Interviewer: The target is a C40 family peptidase from Clostridium perfringens: MGRPYVFGATGPDSFDCSGFTSYVYRNAVGREITRTTYTQINQGRPVSRDQLQPGDLVFTNGVGHVGIYVGGGNMIHAARPGVGVIVGPIYNFSSARRIL

The starting binder is an antibody Fv: VH: EVQLQQSGAELVRPGASVKLSCKASGYTFTYYNMHWVKQTPVHGLEWIGAIIHLIGKIVYNQKFKGKATLTADISSTTAYMELRSLTSEDSAVYFCISSNFFGIIEYWGQGTTLTVSS VL: DIVMTQSPSSLAVSAGEKVTLSCKSSQSLLNSIINQNLLAWYQQKPGLSPTLLIYWAYLRSSGVPDRFTGSGSGTDFTLTITSVQAEDLAVYYCKQSNPSYTFGGGTKLEIK

A model of the two together, with the target as the first chain:
Amino acid sequence: MGRPYVFGATGPDSFDCSGFTSYVYRNAVGREITRTTYTQINQGRPVSRDQLQPGDLVFTNGVGHVGIYVGGGNMIHAARPGVGVIVGPIYNFSSARRIL
Amino acid sequence: EVQLQQSGAELVRPGASVKLSCKASGYTFTYYNMHWVKQTPVHGLEWIGAIIHLIGKIVYNQKFKGKATLTADISSTTAYMELRSLTSEDSAVYFCISSNFFGIIEYWGQGTTLTVSS
Amino acid sequence: DIVMTQSPSSLAVSAGEKVTLSCKSSQSLLNSIINQNLLAWYQQKPGLSPTLLIYWAYLRSSGVPDRFTGSGSGTDFTLTITSVQAEDLAVYYCKQSNPSYTFGGGTKLEIK
Repeated sequence: MGRPYVFGATGPDSFDCSGFTSYVYRNAVGREITRTTYTQINQGRPVSRDQLQPGDLVFTNGVGHVGIYVGGGNMIHAARPGVGVIVGPIYNFSSARRIL
Repeated sequence: EVQLQQSGAELVRPGASVKLSCKASGYTFTYYNMHWVKQTPVHGLEWIGAIIHLIGKIVYNQKFKGKATLTADISSTTAYMELRSLTSEDSAVYFCISSNFFGIIEYWGQGTTLTVSS
Repeated sequence: DIVMTQSPSSLAVSAGEKVTLSCKSSQSLLNSIINQNLLAWYQQKPGLSPTLLIYWAYLRSSGVPDRFTGSGSGTDFTLTITSVQAEDLAVYYCKQSNPSYTFGGGTKLEIK
């Protein structure tokens, strides 16, 4: 079972969606990205769905949610309370950003 | 267009040292860990160590401590591995590997053949 | 110190057959932050560098045909090739990356 979803959490014991993406970028590459989906959606450069590469930020439901693309049409994300961090198919794709 | 370009084949005598290079392009050099791997027919693929730029650490496989020294020049985006006190056991193909994000991003160099011959 | 054990060490099959390659680790490869097994599979054709087939135990790398399937969790992992083709002649390696690398000894696949 993955780490739990908790609103406002930034890890490592629990995460919300943008807390998870922020944690991964900080700890994997040392790149600080902003804390909320509202600001993460403007970082990096825009990427179309057919040009996604692993590591890209994927936004779903407008600015409602963010995950990290992991290939094969899937993202890793802190999904919601009771579910936590999972890999699953991208749903309701809105936009994507390439930080790297 | 990410590329890891390794230095050319080396033929060296026992007891010498050699310094192999791995030039990275097409990505931000310090965002990824740089690993080195040895390949021989007898032992297959063996991890030598890695430079973890984020925390300024170099980690070695115990087997290769004292044999290998890993360095990098950030300004030229080039990683180096020096192998000292060469013996025929050091004859191998050596690969550099750039990787991060728990392994979802990974690039391999083309390999450098080292032959240690008397 | 994680030990990776691959079996069989070699096999030969006819084109079109299904093959199953085993990789076992001495410790769980599950990363608790991302809830994924840090296990990768590589194909190395003669004279070439290894190429990544599978990462996180089951995710196919870009351009890898659907006939290659990774499965397993914890300590037991499998690479399955559902309809072997002549071009699949290679040595296949598994690797753990938590966070040092350990490779399995490889499985040599030959086509009769």

Where does it sit?

Designer: On a largely hydrophobic surface spanning the helix from Phe20 to Val29, strand residues including Val70 and Ile76, and nearby loops. H: and L: mark the antibody's heavy and light chains, each numbered sequentially, and target residues have no prefix. Every structure and change in binding here is predicted rather than measured.

Interviewer: What happens with H:Tyr31 to Ile plus L:Asn35 to Trp?

Designer: The tyrosine touches Val29 and Leu100, the asparagine Met1 and Gly2. Predicted affinity falls. The isoleucine keeps only Leu100, the tryptophan meets Arg3, and heavy-chain contacts with Ala28 disappear. Either edit could be responsible.

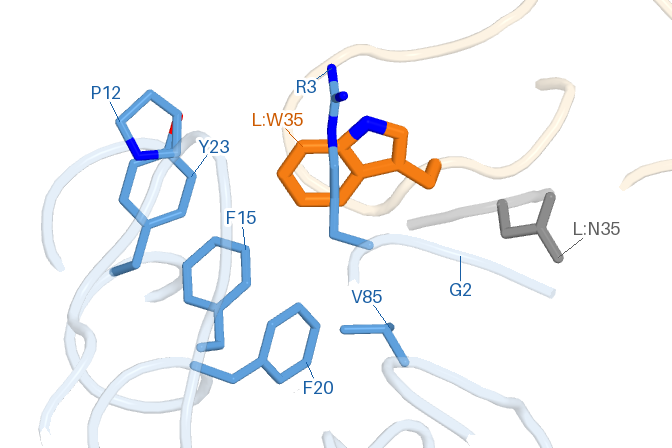
L:Asn35 to Trp near Gly2 and Arg3, with the old side chain gray, the new one orange and target residues blue. In every panel, a dashed line is a polar contact in that particular model; some don't hold up in repeat predictions, and the text doesn't count them.

Interviewer: And L:Ile33 to Asp?

Designer: The isoleucine rests against Phe15. The edit is predicted to be severely damaging, leaving no reliable placement for the antibody. A charge probably suits that aromatic patch poorly.

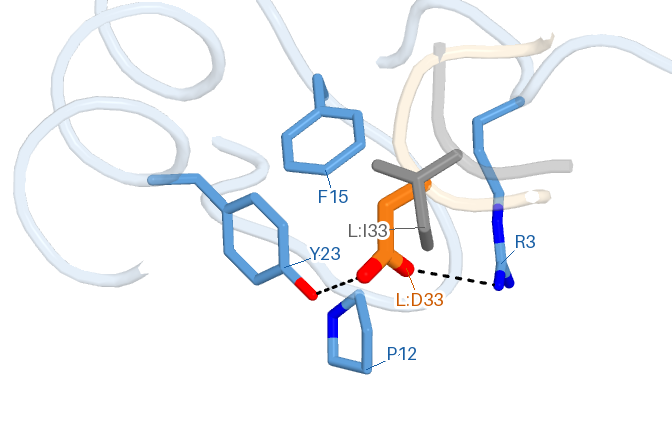
L:Ile33 to Asp near Pro12, Phe15 and Tyr23.

Interviewer: H:Phe101 to Ile with L:Ser32 to Leu?

Designer: The phenylalanine nestles among Val24, Tyr25, Ala28, Val29, Ile68 and Leu100, while the serine hydrogen-bonds to Arg3. This variant is predicted to bind more weakly. The isoleucine reaches only Val29, and the leucine keeps only the backbone bond to Arg3. Both losses may matter.

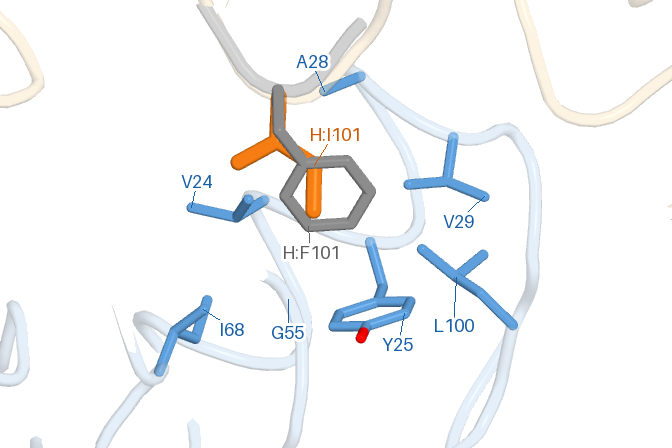
H:Phe101 to Ile near Tyr25, Val29 and Leu100.

Interviewer: What about H:Asn100 to Asp with L:Tyr55 to Met?

Designer: The originals hydrogen-bond to the backbones of Ala28 and Val70, respectively. Predicted affinity falls sharply, and no dependable pose emerges. Neither new side chain can donate a hydrogen bond, which may explain it.

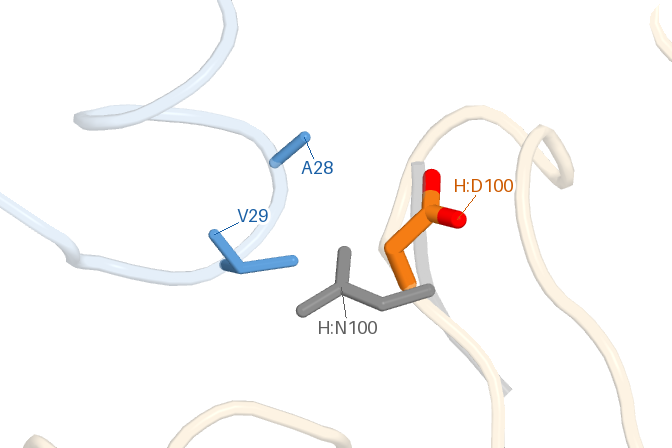
H:Asn100 to Asp near Ala28 and Val29.

Interviewer: L:Tyr58 to Ser?

Designer: The tyrosine just grazes Val87. The edit is predicted to be damaging. Serine makes no lasting contact, and H:Ile104 loses Val70, so the ring may support neighbouring packing.

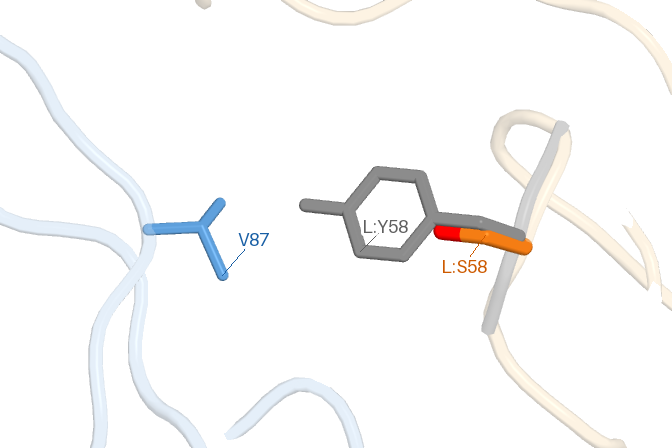
L:Tyr58 to Ser near Val87.

Interviewer: How about H:Tyr31 to Phe, H:Leu54 to Ile and H:Asn100 to Arg?

Designer: The tyrosine touches Val29 and Leu100, the leucine Gly30, and the asparagine Ala28. The variant is predicted to bind far more weakly, and its placement is uncertain. Arginine may be too long for the asparagine's niche, but its effect isn't isolated.

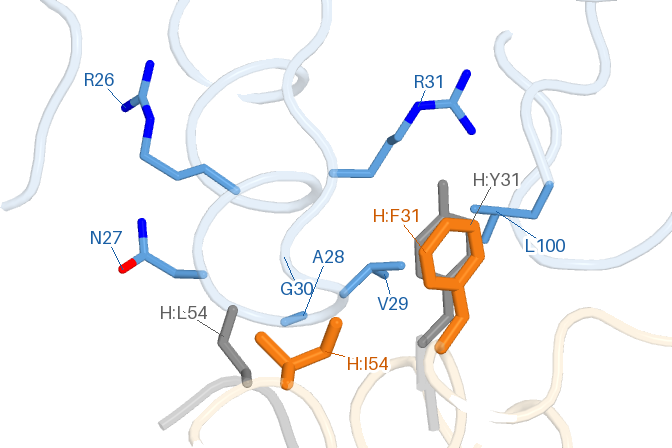
H:Tyr31 to Phe and H:Leu54 to Ile near Val29, Gly30 and Leu100.

Interviewer: L:Trp56 to Tyr?

Designer: The tryptophan covers Val70, Ile76 and Val87. Predicted affinity falls. The antibody sits differently, with the tyrosine skimming Thr10 and Pro12, suggesting that the larger ring anchors it on the strands.

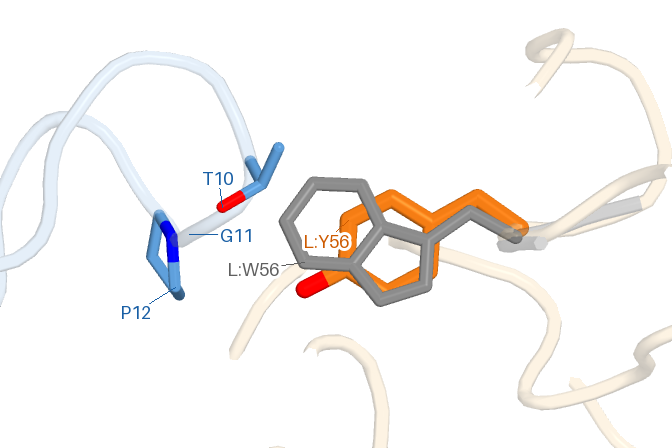
L:Trp56 to Tyr near Thr10 and Pro12, with the old binder overlaid on the new pose.

Interviewer: H:Ile52 to Tyr with L:Ile34 to Leu?

Designer: H:Ile52 has no stable contact, while L:Ile34 touches Phe20 and Ile76. The pair is predicted to be advantageous, and this variant replaces the start as the working design. The tyrosine stays unengaged, the leucine keeps Ile76, and L:Ile33 gains Pro12 and Tyr23. That light-chain loop may settle better, though neither edit earns sole credit.

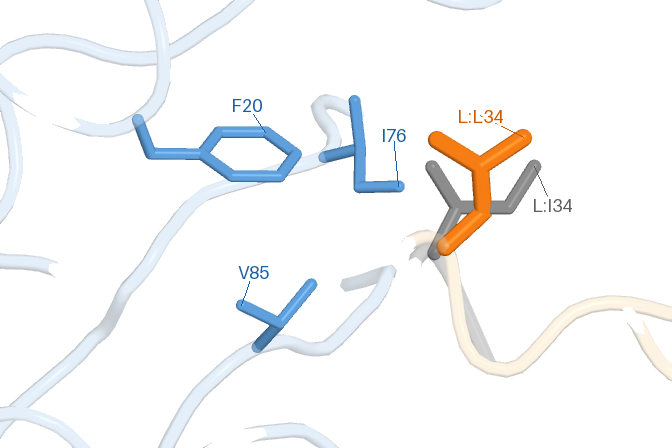
L:Ile34 to Leu near Phe20, Ile76 and Val85.

Interviewer: From there, H:Ile105 to Tyr?

Designer: The isoleucine lies against Pro54. Binding is predicted to weaken. Tyrosine keeps that contact and adds a hydrogen bond to the proline's backbone, while H:Phe102 replaces H:Asn100 in packing against Ala28. These contacts don't explain the decline.

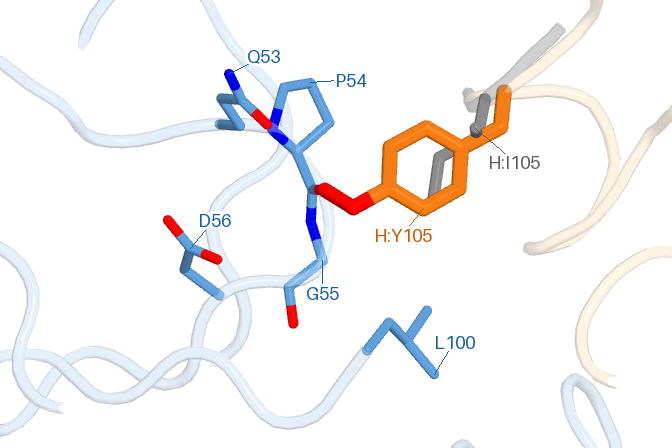
H:Ile105 to Tyr near Gln53 and Pro54.

Interviewer: What about H:Phe101 to Ile alone?

Designer: Here the ring touches Val24, Tyr25, Val29, Gly55, Ile68 and Leu100. Predicted affinity falls. Isoleucine retains Tyr25, Val29 and Gly55, but the antibody shifts and H:Asn100 loses its bond to Ala28. In this setting, the smaller side chain seems to seat the loop less well.

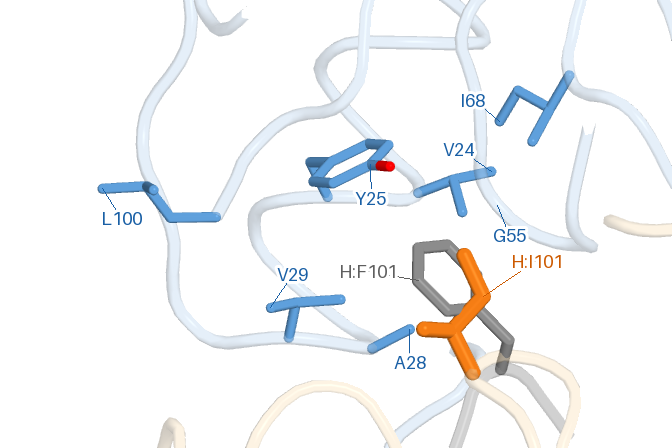
H:Phe101 to Ile near Tyr25, Val29 and Gly55.

Interviewer: H:Tyr31 to Met, H:Ile104 to Gln and L:Gln36 to His?

Designer: The tyrosine meets Val29 and Leu100, the isoleucine Pro54 and Val70, and the glutamine Val87. Together the edits are predicted to be severely damaging, with no trustworthy pose. A polar group against Pro54 and Val70 is one possible cause.

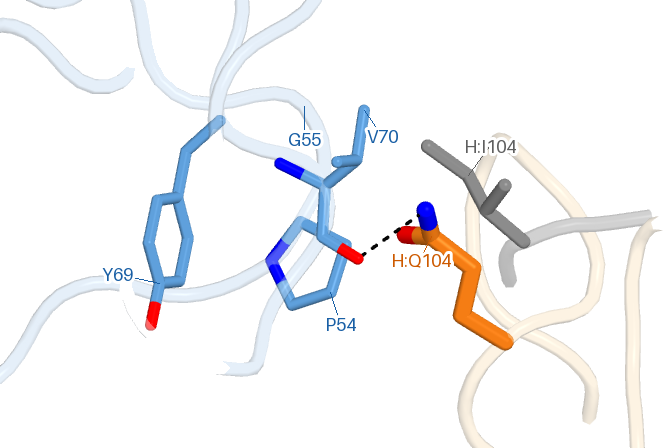
H:Ile104 to Gln near Pro54 and Val70.

Interviewer: And H:Tyr32 to Asn, H:Phe101 to Trp and L:Leu59 to Asp?

Designer: The tyrosine brushes Leu100, the phenylalanine fills the pocket beside Tyr25, and the leucine touches Val70. The variant is predicted to bind more weakly. In a different pose, the tryptophan contacts Val24, Ala28 and Ile76 and its backbone bonds to Tyr23, while the other two disengage. Extra bulk, or charge beside Val70, could drive the move.

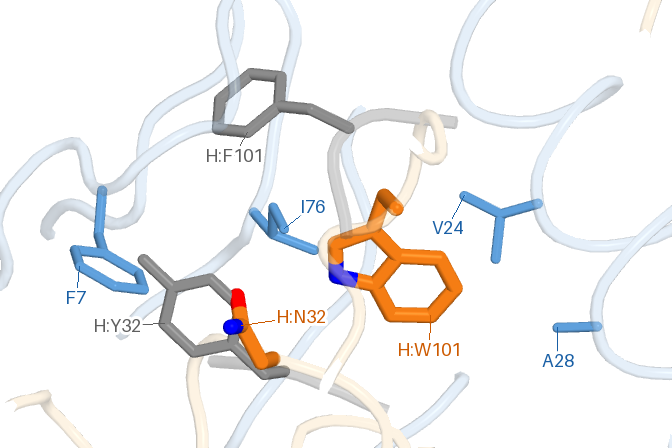
H:Phe101 to Trp and H:Tyr32 to Asn with Val24, Ala28 and Ile76, the old binder overlaid on the new pose.

Interviewer: H:Ile55 to Lys?

Designer: The isoleucine has no consistent target contact. Predicted affinity rises, and the edit joins the working design. Lysine lightly touches Asn27, and packing against Ala28 passes from H:Asn100 to H:Phe102. A flexible polar side chain probably suits this edge better.

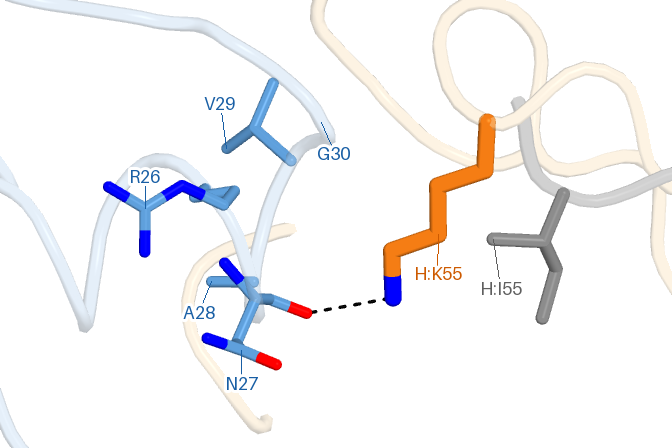
H:Ile55 to Lys near Asn27 and Gly30.

Interviewer: L:Leu34 to Phe?

Designer: The leucine rests on Ile76. The edit is predicted to be damaging. Phenylalanine adds Phe20 and Val24, but heavy-chain contacts rearrange and H:Leu54 loses Gly30. Local bulk may disturb the fit elsewhere.

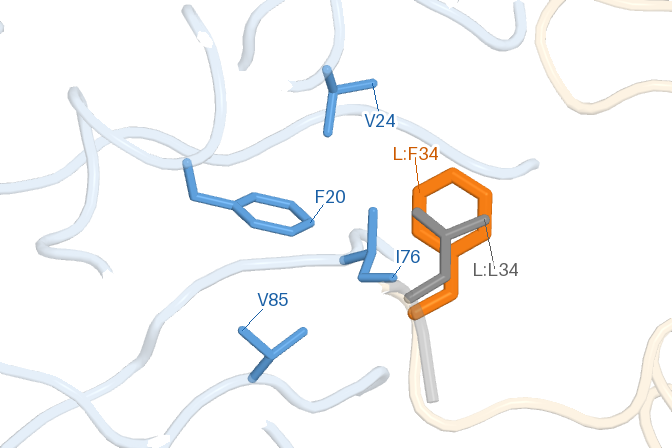
L:Leu34 to Phe near Phe20, Val24 and Ile76.

Interviewer: H:Tyr31 to His with H:Ile105 to Ser?

Designer: The tyrosine now hydrogen-bonds to Arg31 and touches Leu100, and the isoleucine meets Pro54. The pair is predicted to be tolerated, with little change, and isn't kept. Histidine lies against Arg31 and Leu100 without that bond, and serine scarcely reaches Pro54. A new bond from H:Asn33 to the Ala28 backbone may compensate.

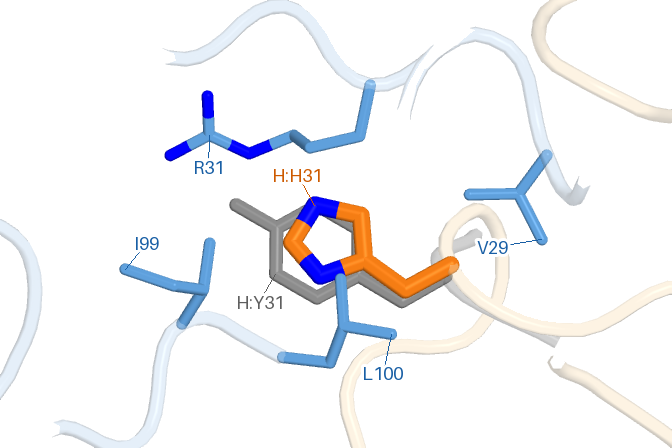
H:Tyr31 to His near Arg31 and Leu100.

Interviewer: H:Tyr31 to His, H:Phe101 to Ile and H:Phe102 to His?

Designer: The tyrosine engages Arg31 and Leu100, H:Phe101 fills its pocket, and H:Phe102 touches Ala28. This variant is predicted to bind more tightly and becomes the working design. H:His31 keeps both neighbours, H:Ile101 contacts Tyr25, Ala28 and Leu100, and H:His102 grazes Ala28. H:Asn33 bonds to the Ala28 backbone, and H:Asn100 gains Leu100. Since H:Ile101 alone is unfavourable in an earlier design, its new surroundings probably matter, but no single edit can take credit.

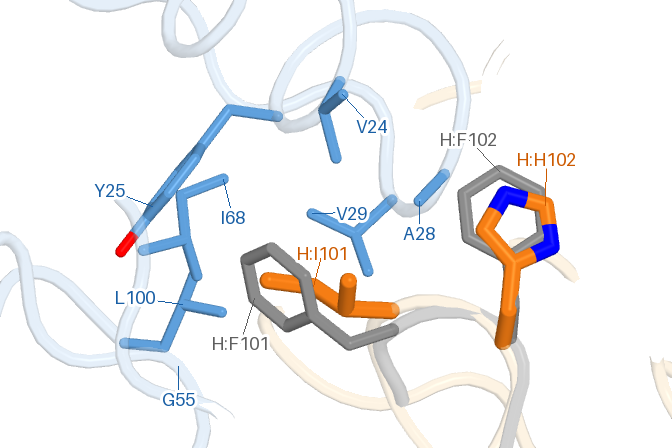
H:Phe101 to Ile and H:Phe102 to His near Tyr25, Ala28 and Leu100.

Interviewer: Which design is best overall?

Designer: That one, which is predicted to bind far more tightly than the start: VH: EVQLQQSGAELVRPGASVKLSCKASGYTFTHYNMHWVKQTPVHGLEWIGAIYHLKGKIVYNQKFKGKATLTADISSTTAYMELRSLTSEDSAVYFCISSNIHGIIEYWGQGTTLTVSS VL: DIVMTQSPSSLAVSAGEKVTLSCKSSQSLLNSILNQNLLAWYQQKPGLSPTLLIYWAYLRSSGVPDRFTGSGSGTDFTLTITSVQAEDLAVYYCKQSNPSYTFGGGTKLEIK

It carries H:Tyr31 to His, H:Ile52 to Tyr, H:Ile55 to Lys, H:Phe101 to Ile, H:Phe102 to His and L:Ile34 to Leu.

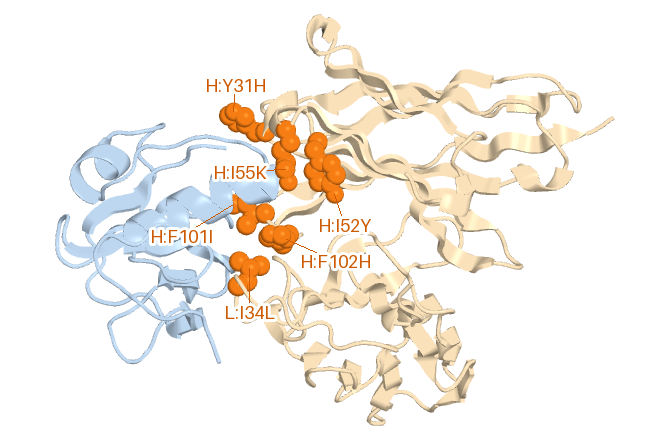
The final complex, with the target pale blue, the binder pale orange and changed side chains as orange spheres.

Interviewer: So what does this target want from a binder?

Designer: The predictions favor hydrophobic side chains of fitting size: L:Ile33 against Pro12, Phe15 and Tyr23, L:Leu34 on Ile76, L:Trp56 and L:Leu59 over Val70, and H:Ile104 and H:Ile105 at Pro54. The pocket beside Tyr25 takes H:Phe101, or isoleucine when the two histidines accompany it.

Around that packing, they favor hydrogen bonds from L:Ser32 to Arg3, and from L:Tyr55, H:Asn33 and H:Lys55 to the backbones of Val70, Ala28 and Asn27, respectively, as in the final complex.

They disfavor charge against the hydrophobic patches, smaller replacements for L:Trp56 or L:Tyr58, and aromatic rings in place of L:Leu34 or H:Ile105. Replacing H:Asn100 also looks risky, though that evidence comes only from combined edits.